# Mutating a nanobody against chorismate mutase

The target is a bacterial chorismate mutase: MTLNLSKAALCTALLALAAQAAHAGDAKPVLRPLVESSAQRLGIGDEVALSKWDSGASVEDVAREEAVISSAVEQGQRANLAAADVTRFFRAQIEANKLVQYTALATWRRAGYAPPHAPVDLKGTIRPELDRLQTKMIAELAEAAPVLESKECAKEVARAVGRYSFEHQFDPANLPVIALDRAMAGFCRVY

The starting nanobody, numbered sequentially along its chain, is: QVQLVESGGGLVQPGGSLRLSCAASGRTPGIFRMNWVRQPPGKGLEWVSGIRWFNDRKTYADSVEGRFTIIRDNDKKMVYLQMTSLKTEDTAVYYCARTELFGFFLSYEGQGTQVTVSS

The two are predicted to dock like this:
Amino acid sequence: MTLNLSKAALCTALLALAAQAAHAGDAKPVLRPLVESSAQRLGIGDEVALSKWDSGASVEDVAREEAVISSAVEQGQRANLAAADVTRFFRAQIEANKLVQYTALATWRRAGYAPPHAPVDLKGTIRPELDRLQTKMIAELAEAAPVLESKECAKEVARAVGRYSFEHQFDPANLPVIALDRAMAGFCRVY
Amino acid sequence: QVQLVESGGGLVQPGGSLRLSCAASGRTPGIFRMNWVRQPPGKGLEWVSGIRWFNDRKTYADSVEGRFTIIRDNDKKMVYLQMTSLKTEDTAVYYCARTELFGFFLSYEGQGTQVTVSS
Repeated sequence: MTLNLSKAALCTALLALAAQAAHAGDAKPVLRPLVESSAQRLGIGDEVALSKWDSGASVEDVAREEAVISSAVEQGQRANLAAADVTRFFRAQIEANKLVQYTALATWRRAGYAPPHAPVDLKGTIRPELDRLQTKMIAELAEAAPVLESKECAKEVARAVGRYSFEHQFDPANLPVIALDRAMAGFCRVY
Repeated sequence: QVQLVESGGGLVQPGGSLRLSCAASGRTPGIFRMNWVRQPPGKGLEWVSGIRWFNDRKTYADSVEGRFTIIRDNDKKMVYLQMTSLKTEDTAVYYCARTELFGFFLSYEGQGTQVTVSS
């Protein structure tokens, strides 16, 4: 009795693909805009890291981080969002963004260089872009707020991140999914 | 594996225009920024312009700002460089390069396209 190695390899590949599809298939659509905006916010973190590579400034800026959260809470009040929910959400977003920055800077230090880039205007260009994205994310958080009442909140968030990651072909063990999970970890009241 | 194919170069007179194209093929997950870089004769690589893959955040080197425009078409997996008011200093081989999401470096895969600006 001889096993055909090609058939065994095909069955293994098909089972892996089916498992990935199963993890991604049940995501709630109302969470998708927030996951997309979170991914975009994390992606801007590369340019923040380039600015800090050039200037030597610290990744940690507690005063700026608290100002960002205070602004988000103020905007959230107008959208009838509880201050605790907004604070928890944007704290997670900030921590995920700092993870990306620390990883980028460490990677460039090991290499001895960062990629070629234009000078990054953190205050004049990047921060206004982050402010506009924050306003958009407050609206998206308000639209997703009913999910906070679900006993399955954490599972629904995990599925939404999984669906986004599958569509973008991110490896679940790699930084994009790790950072996105961290960014979304503050959505539910209980993680 | 991602392949990047540059095209659209040629010979033009000073003040002329060209449009370079970059076609991405294969698996393109995690592309966050697409870039144009160039290598003038006998010189090293010089970054020219970049654009985010999923929005229109564009950046330019000082030497080309106001003359060059980077454009994306995500549906076709294309990036373009519209060049106007070309100068002899713009003579170079132009390469398309990507920055993957959280990859933190530029990746080059193509042969480049020659732009020659001369009388």

All structures and binding effects described here are computed predictions, not measurements.

## Arg33 to Glu

Binder Arg33 forms a salt bridge with target Asp46. What happens when Glu reverses its charge?

Result: The design ranks worse than the starting nanobody, which remains the incumbent. Glu33 makes no lasting contact, and the target's aspartate probably repels it.

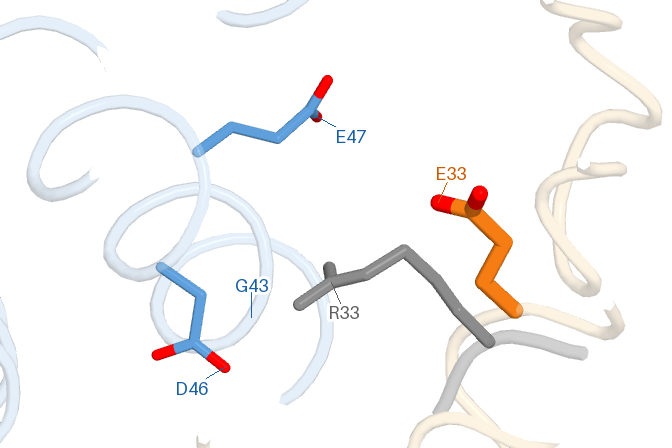
Arg33 to Glu, with the old side chain in gray, the new one in orange, and target Gly43, Asp46 and Glu47 in blue. Here and below, any dashes link polar atoms that lie close in one sampled model; only those that persist from model to model count as bonds in the text.

## Arg52 to Asp

Binder Arg52 makes salt bridges to target Glu47 and Glu129, both on helices. How does Asp fare there?

Result: It scores far below the incumbent, and the model cannot place the binder reliably. An acid between these glutamates likely turns attraction into repulsion.

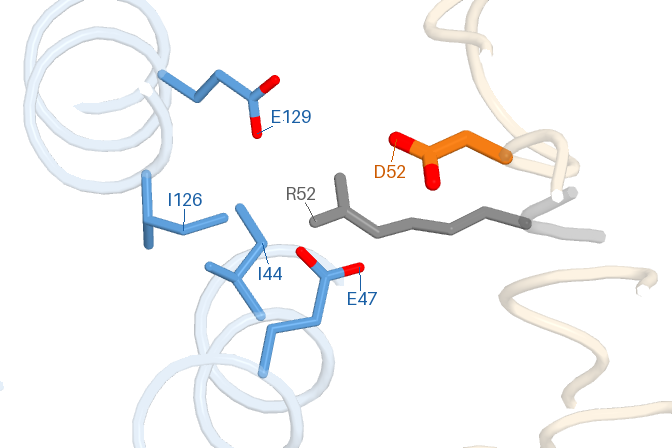
Arg52 to Asp, with target Ile44, Glu47, Ile126 and Glu129.

## Phe104 to Lys

Binder Phe104 lies against target Val100, Thr103, Ala104, Thr107, Trp108 and Leu175, with a backbone hydrogen bond to Trp108. What does Lys do on this largely nonpolar patch?

Result: The design ranks better and becomes the incumbent. Lys104 only grazes target Pro115. Binder Arg52 and Phe54 gain contact with target Ile44, and binder Leu101 with target Pro176, while binder Pro29 leaves target Gln169 and binder Arg33 loses its salt bridge. The lysine's own contacts do not explain the gain, which may come from the rest of the interface settling differently.

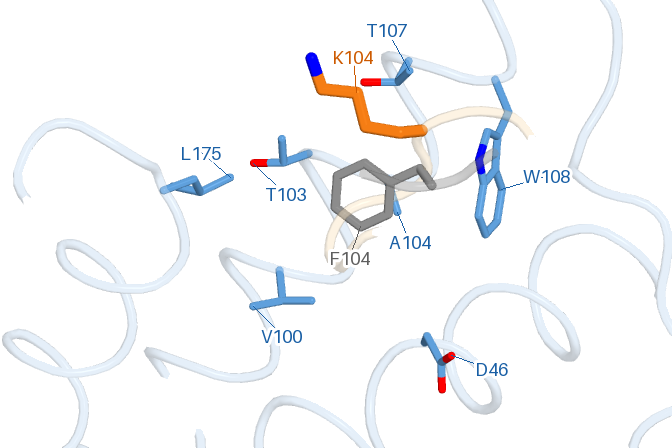
Phe104 to Lys, with target Val100, Thr103, Ala104, Thr107, Trp108 and Leu175.

## Phe54 to Asn

With Lys104 carried forward, binder Phe54 covers Gln40, Gly43 and Ile44 on a target helix. What follows from a smaller, polar Asn?

Result: By the model, the design is far less likely to bind. Asn54 reaches only target Gln40, and binder Arg52 also loses target Ile44. The ring seems to supply nonpolar surface that an amide lacks.

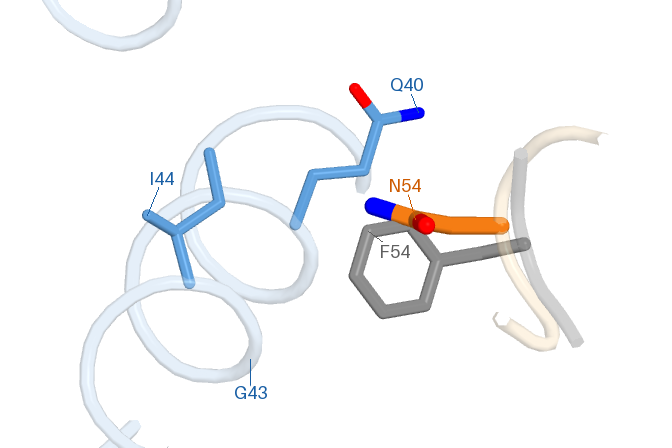
Phe54 to Asn, with target Gln40, Gly43 and Ile44.

## Asn55 to Asp

Binder Asn55 hydrogen-bonds to target Glu129. How does the similarly shaped Asp compare?

Result: The mutation is computed to be strongly unfavorable. Asp55 puts a negative charge beside that glutamate, and binder Arg52 slips off target Ile44. Since the shape hardly changes, repulsion is the likely cause.

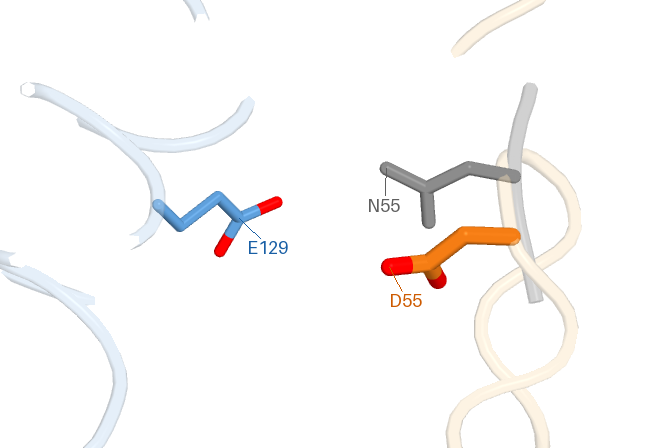
Asn55 to Asp, with target Glu129.

## Leu106 to Gly

Binder Leu106 rests on Pro116 in a target loop. What is the effect of removing its side chain?

Result: The design scores below the incumbent. Gly106 has no stable contact, and binder Thr59 and Phe105 lose target Ala118 and Ala111, respectively. Binder Arg57 switches its salt bridge from target Glu47 to Glu129, while binder Leu101 gains target Leu42 and Val100. The leucine may help seat the binder along the loop.

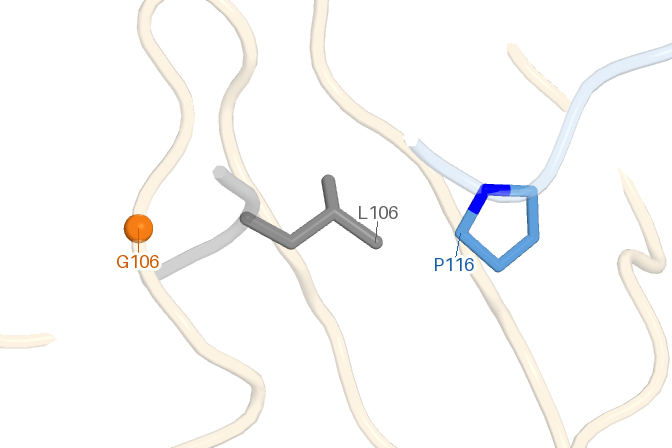
Leu106 to Gly, with target Pro116.

## Phe54 to Ser

What if a small Ser replaces binder Phe54 against target Gln40, Gly43 and Ile44?

Result: This ranks far worse than the incumbent and yields no dependable binding pose. Serine is probably too short and polar to cover this helix face.

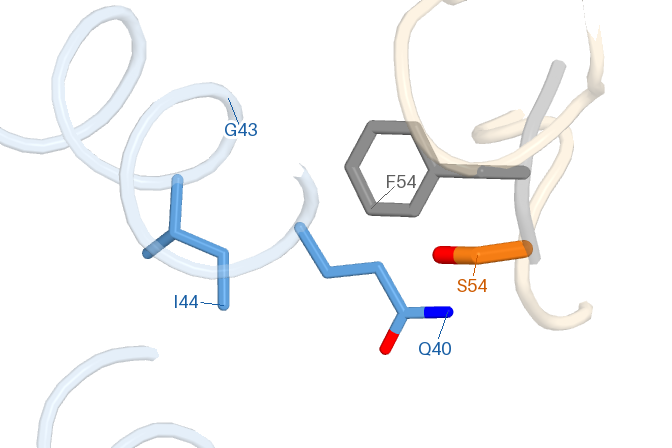
Phe54 to Ser, with target Ala39, Gln40, Gly43 and Ile44.

## Gly30 to Tyr

Binder Gly30 just brushes target His168. What comes of adding a tyrosine ring?

Result: The mutation is computed to be unfavorable. Tyr30 meets target Phe170, and the binder moves. Binder Phe32 and Arg33 pick up target Asp46, but binder Gly103 loses its backbone hydrogen bond to target Trp108. Making room for the ring may cost more than the new contacts return.

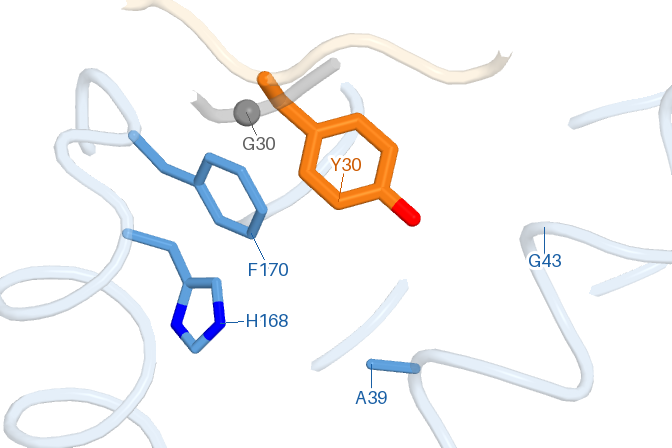
Gly30 to Tyr, with target Ala39, Gly43, His168 and Phe170.

## Arg52 to Gly

In the incumbent, binder Arg52 leans on target Ile44 and pairs with Glu47 and Glu129. How does the design do with Gly instead?

Result: It is far less likely to bind, by the model, which finds no convincing placement. Losing the charge and the packing together is the probable reason.

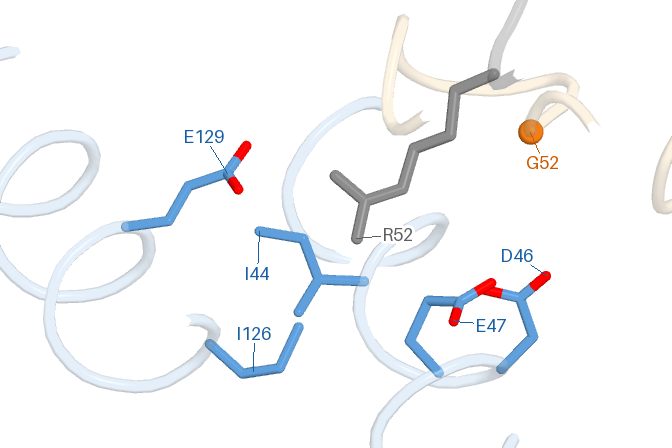
Arg52 to Gly, with target Ile44, Glu47 and Glu129.

## Arg52 to Ser

Ser offers a hydroxyl where binder Arg52 meets target Ile44, Glu47 and Glu129. Where does that design rank?

Result: It falls far below the incumbent, with an uncertain pose. A short, neutral side chain presumably cannot span the glutamates.

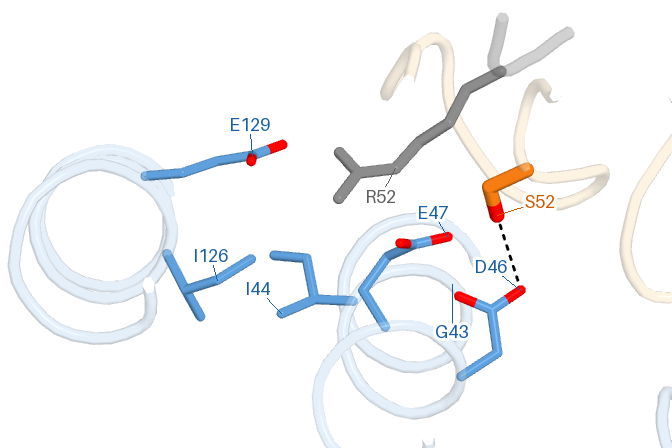
Arg52 to Ser, with target Ile44, Glu47 and Glu129.

## Arg52 to Val

Binder Arg52 touches the target's nonpolar Ile44 as well as Glu47 and Glu129. What does a hydrophobic Val do here?

Result: The mutation is computed to be highly unfavorable, and no reliable complex emerges. Nonpolar character alone apparently cannot replace the salt bridges.

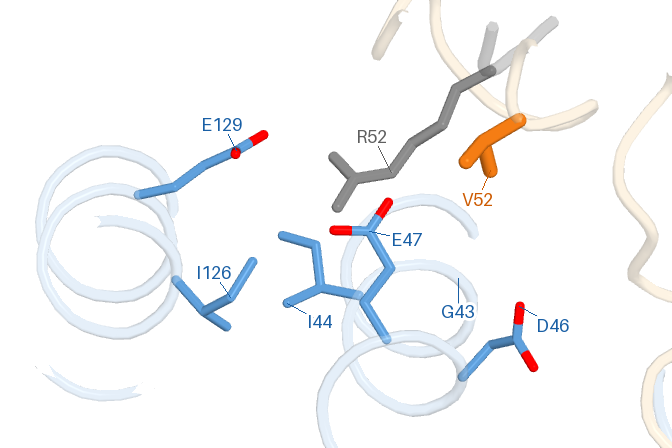
Arg52 to Val, with target Ile44, Glu47 and Glu129.

## Gly103 to Glu

Binder Gly103 makes a backbone hydrogen bond with target Trp108. What happens when it gains an acidic side chain?

Result: The design ranks far worse. Glu103 finds no steady partner, the binder shifts, and binder Arg57 loses its salt bridge to target Glu47. A carboxylate may be hard to accommodate beside this mostly nonpolar surface.

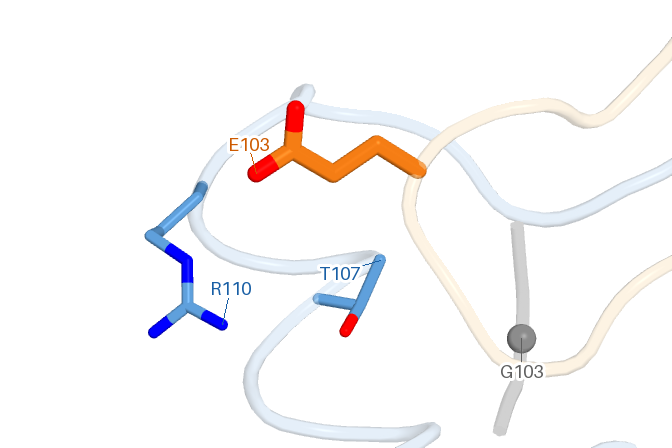
Gly103 to Glu, with the old binder laid onto the new pose beside target Thr107 and Arg110.

## Phe54 to Gln

Gln is longer than Asn or Ser. How does it perform in place of binder Phe54, which contacts target Gln40, Gly43 and Ile44?

Result: It scores far below the incumbent, without a trustworthy pose. Every polar replacement tried here fares badly, suggesting a need for a broad hydrophobic side chain.

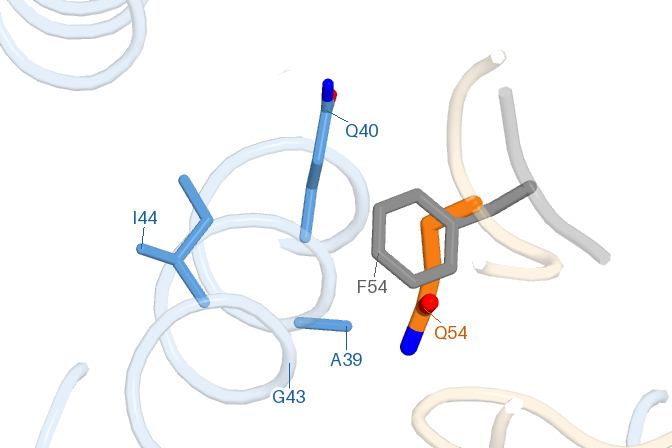
Phe54 to Gln, with target Ala39, Gln40, Gly43 and Ile44.

## Phe102 to Pro

Binder Phe102 nestles against target Val100, Leu175 and Pro176. What does the compact, rigid Pro change?

Result: The model finds this design far less likely to bind. Pro102 only skims target Thr103, Thr107 and Leu175, and the binder repositions so that its Phe32 takes over the vacated patch. Binder Phe54, Thr59 and Leu101 lose target Ile44, Ala118 and Pro176, respectively. Both the missing aromatic ring and a constrained backbone could contribute.

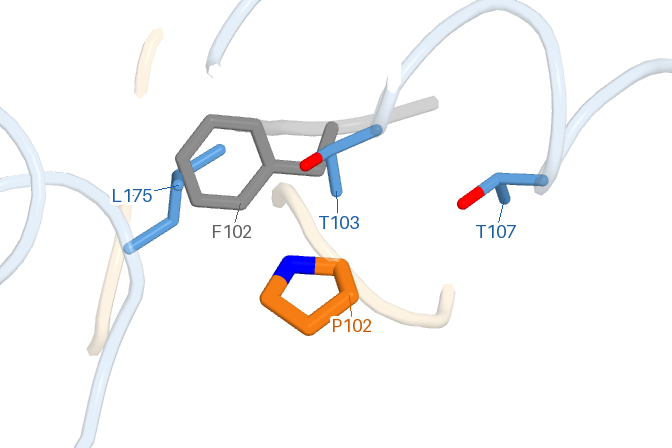
Phe102 to Pro, with the old binder laid onto the new pose beside target Thr103, Thr107 and Leu175.

## Phe32 to Glu

In the incumbent, binder Phe32 sits against target Phe170. How does exchanging its ring for an acid turn out?

Result: The design scores above the incumbent and replaces it. Glu32 holds no persistent contact with the target, so the contacts do not explain the improvement.

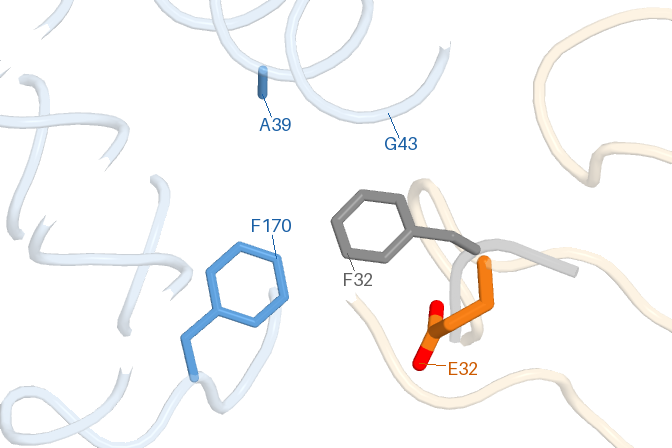
Phe32 to Glu, with target Ala39, Gly43 and Phe170.

## Arg57 to Leu

The incumbent now carries Glu32 and Lys104. Its Arg57 lies along target Glu47 and forms a salt bridge with it. What does Leu do there?

Result: The mutation is computed to be very unfavorable. Leu57 scarcely reaches the glutamate, and binder Arg52 loses target Ile44. This acidic site likely needs the positive charge.

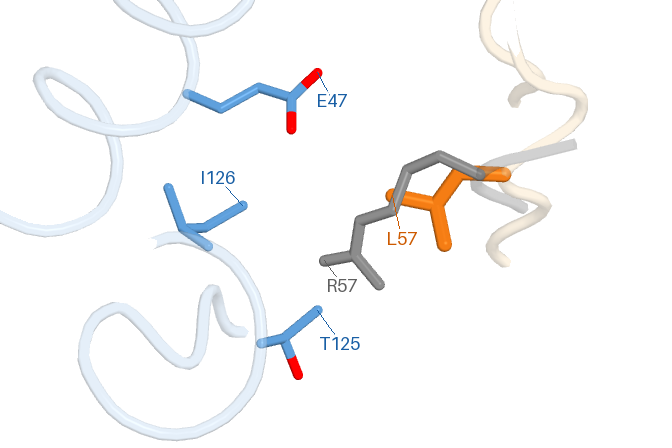
Arg57 to Leu, with target Glu47, Thr125 and Ile126.

## Arg52 to Lys

Binder Arg52 still engages target Ile44, Glu47 and Glu129. How does Lys, with the same charge, compare?

Result: The design ranks far worse. Lys52 forms a salt bridge with target Asp46 instead, hydrogen-bonds to the backbone of target Gly43 and rests against target Glu47. Binder Ile31, Arg33 and Arg57 gain contacts with target Gly43, Pro116 and Thr125, respectively. Charge alone seems insufficient, probably because arginine's broad guanidinium group can bridge the glutamates in a way that lysine's amine cannot.

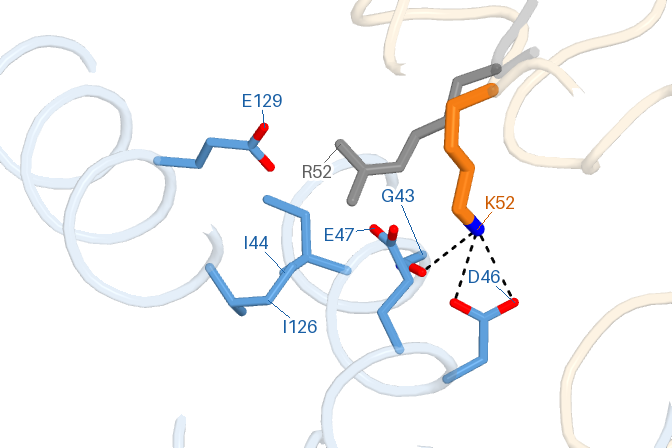
Arg52 to Lys, with target Gly43, Ile44, Asp46, Glu47 and Glu129.

## Gly103 to Ile

What happens when a branched, nonpolar Ile replaces binder Gly103, with its backbone hydrogen bond to target Trp108?

Result: The design ranks about level with the incumbent, which is kept. Ile103 touches target Ala104, perhaps making up for the lost hydrogen bond. This suggests that the trouble with Glu here is charge more than bulk.

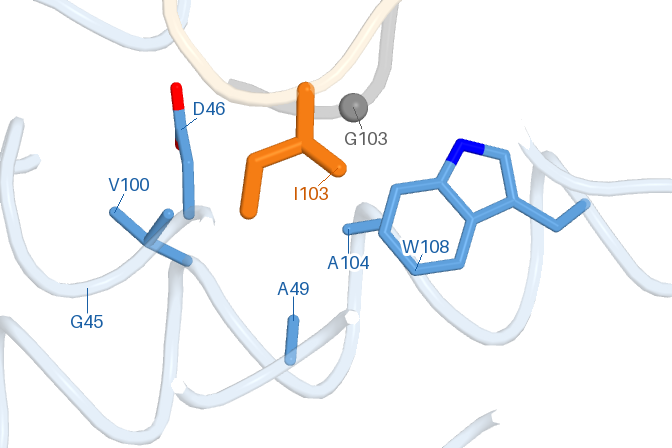
Gly103 to Ile, with target Val100, Ala104 and Trp108.

## Which design ranks best overall?

The best design combines Phe104 to Lys with Phe32 to Glu. It ranks far better than the starting nanobody, and its interface is predicted with confidence.

Its sequence is: QVQLVESGGGLVQPGGSLRLSCAASGRTPGIERMNWVRQPPGKGLEWVSGIRWFNDRKTYADSVEGRFTIIRDNDKKMVYLQMTSLKTEDTAVYYCARTELFGKFLSYEGQGTQVTVSS

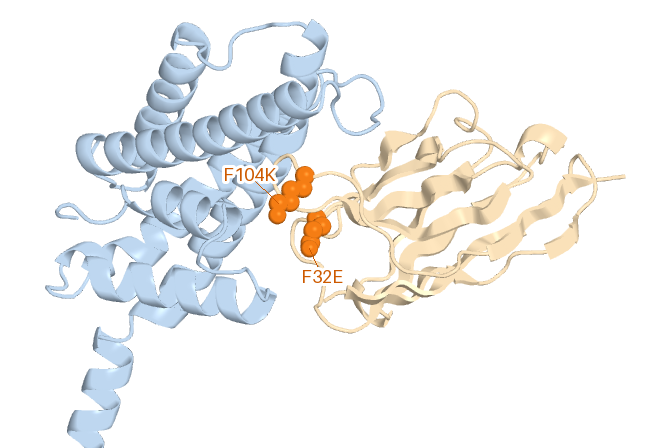
The whole complex, with the target in pale blue, the binder in pale orange, and binder Glu32 and Lys104 as orange spheres.

## What does this target want from a binder?

The predictions favor arginines facing the target's acidic patch at Glu47 and Glu129. Binder Arg52 bridges these glutamates, and no replacement tried comes close, even Lys. Beside it, binder Arg57 pairs with target Glu47, and the neutral Asn55 hydrogen-bonds to target Glu129.

They also favor large hydrophobic side chains at particular binder positions: Phe54 on target Gln40 and Ile44, Phe102 among target Leu42, Val100, Leu175 and Pro176, and Leu rather than Gly at 106. Binder Trp47, Leu101 and Phe105 add packing against the target's loops, although no mutation tests them. Not every ring is needed, since Glu at binder position 32 and Lys at 104 each score above Phe while making little or no contact.

The changes to avoid, by the model, are acids at binder positions 33, 52, 55 and 103, polar replacements for Phe54, Leu at 57, Pro at 102 and Tyr at 30. Position 103 accepts either Gly or the nonpolar Ile. Across these designs, new contacts tend not to help the predicted ranking when they come at the expense of the glutamate salt bridges or the packing on target Ile44.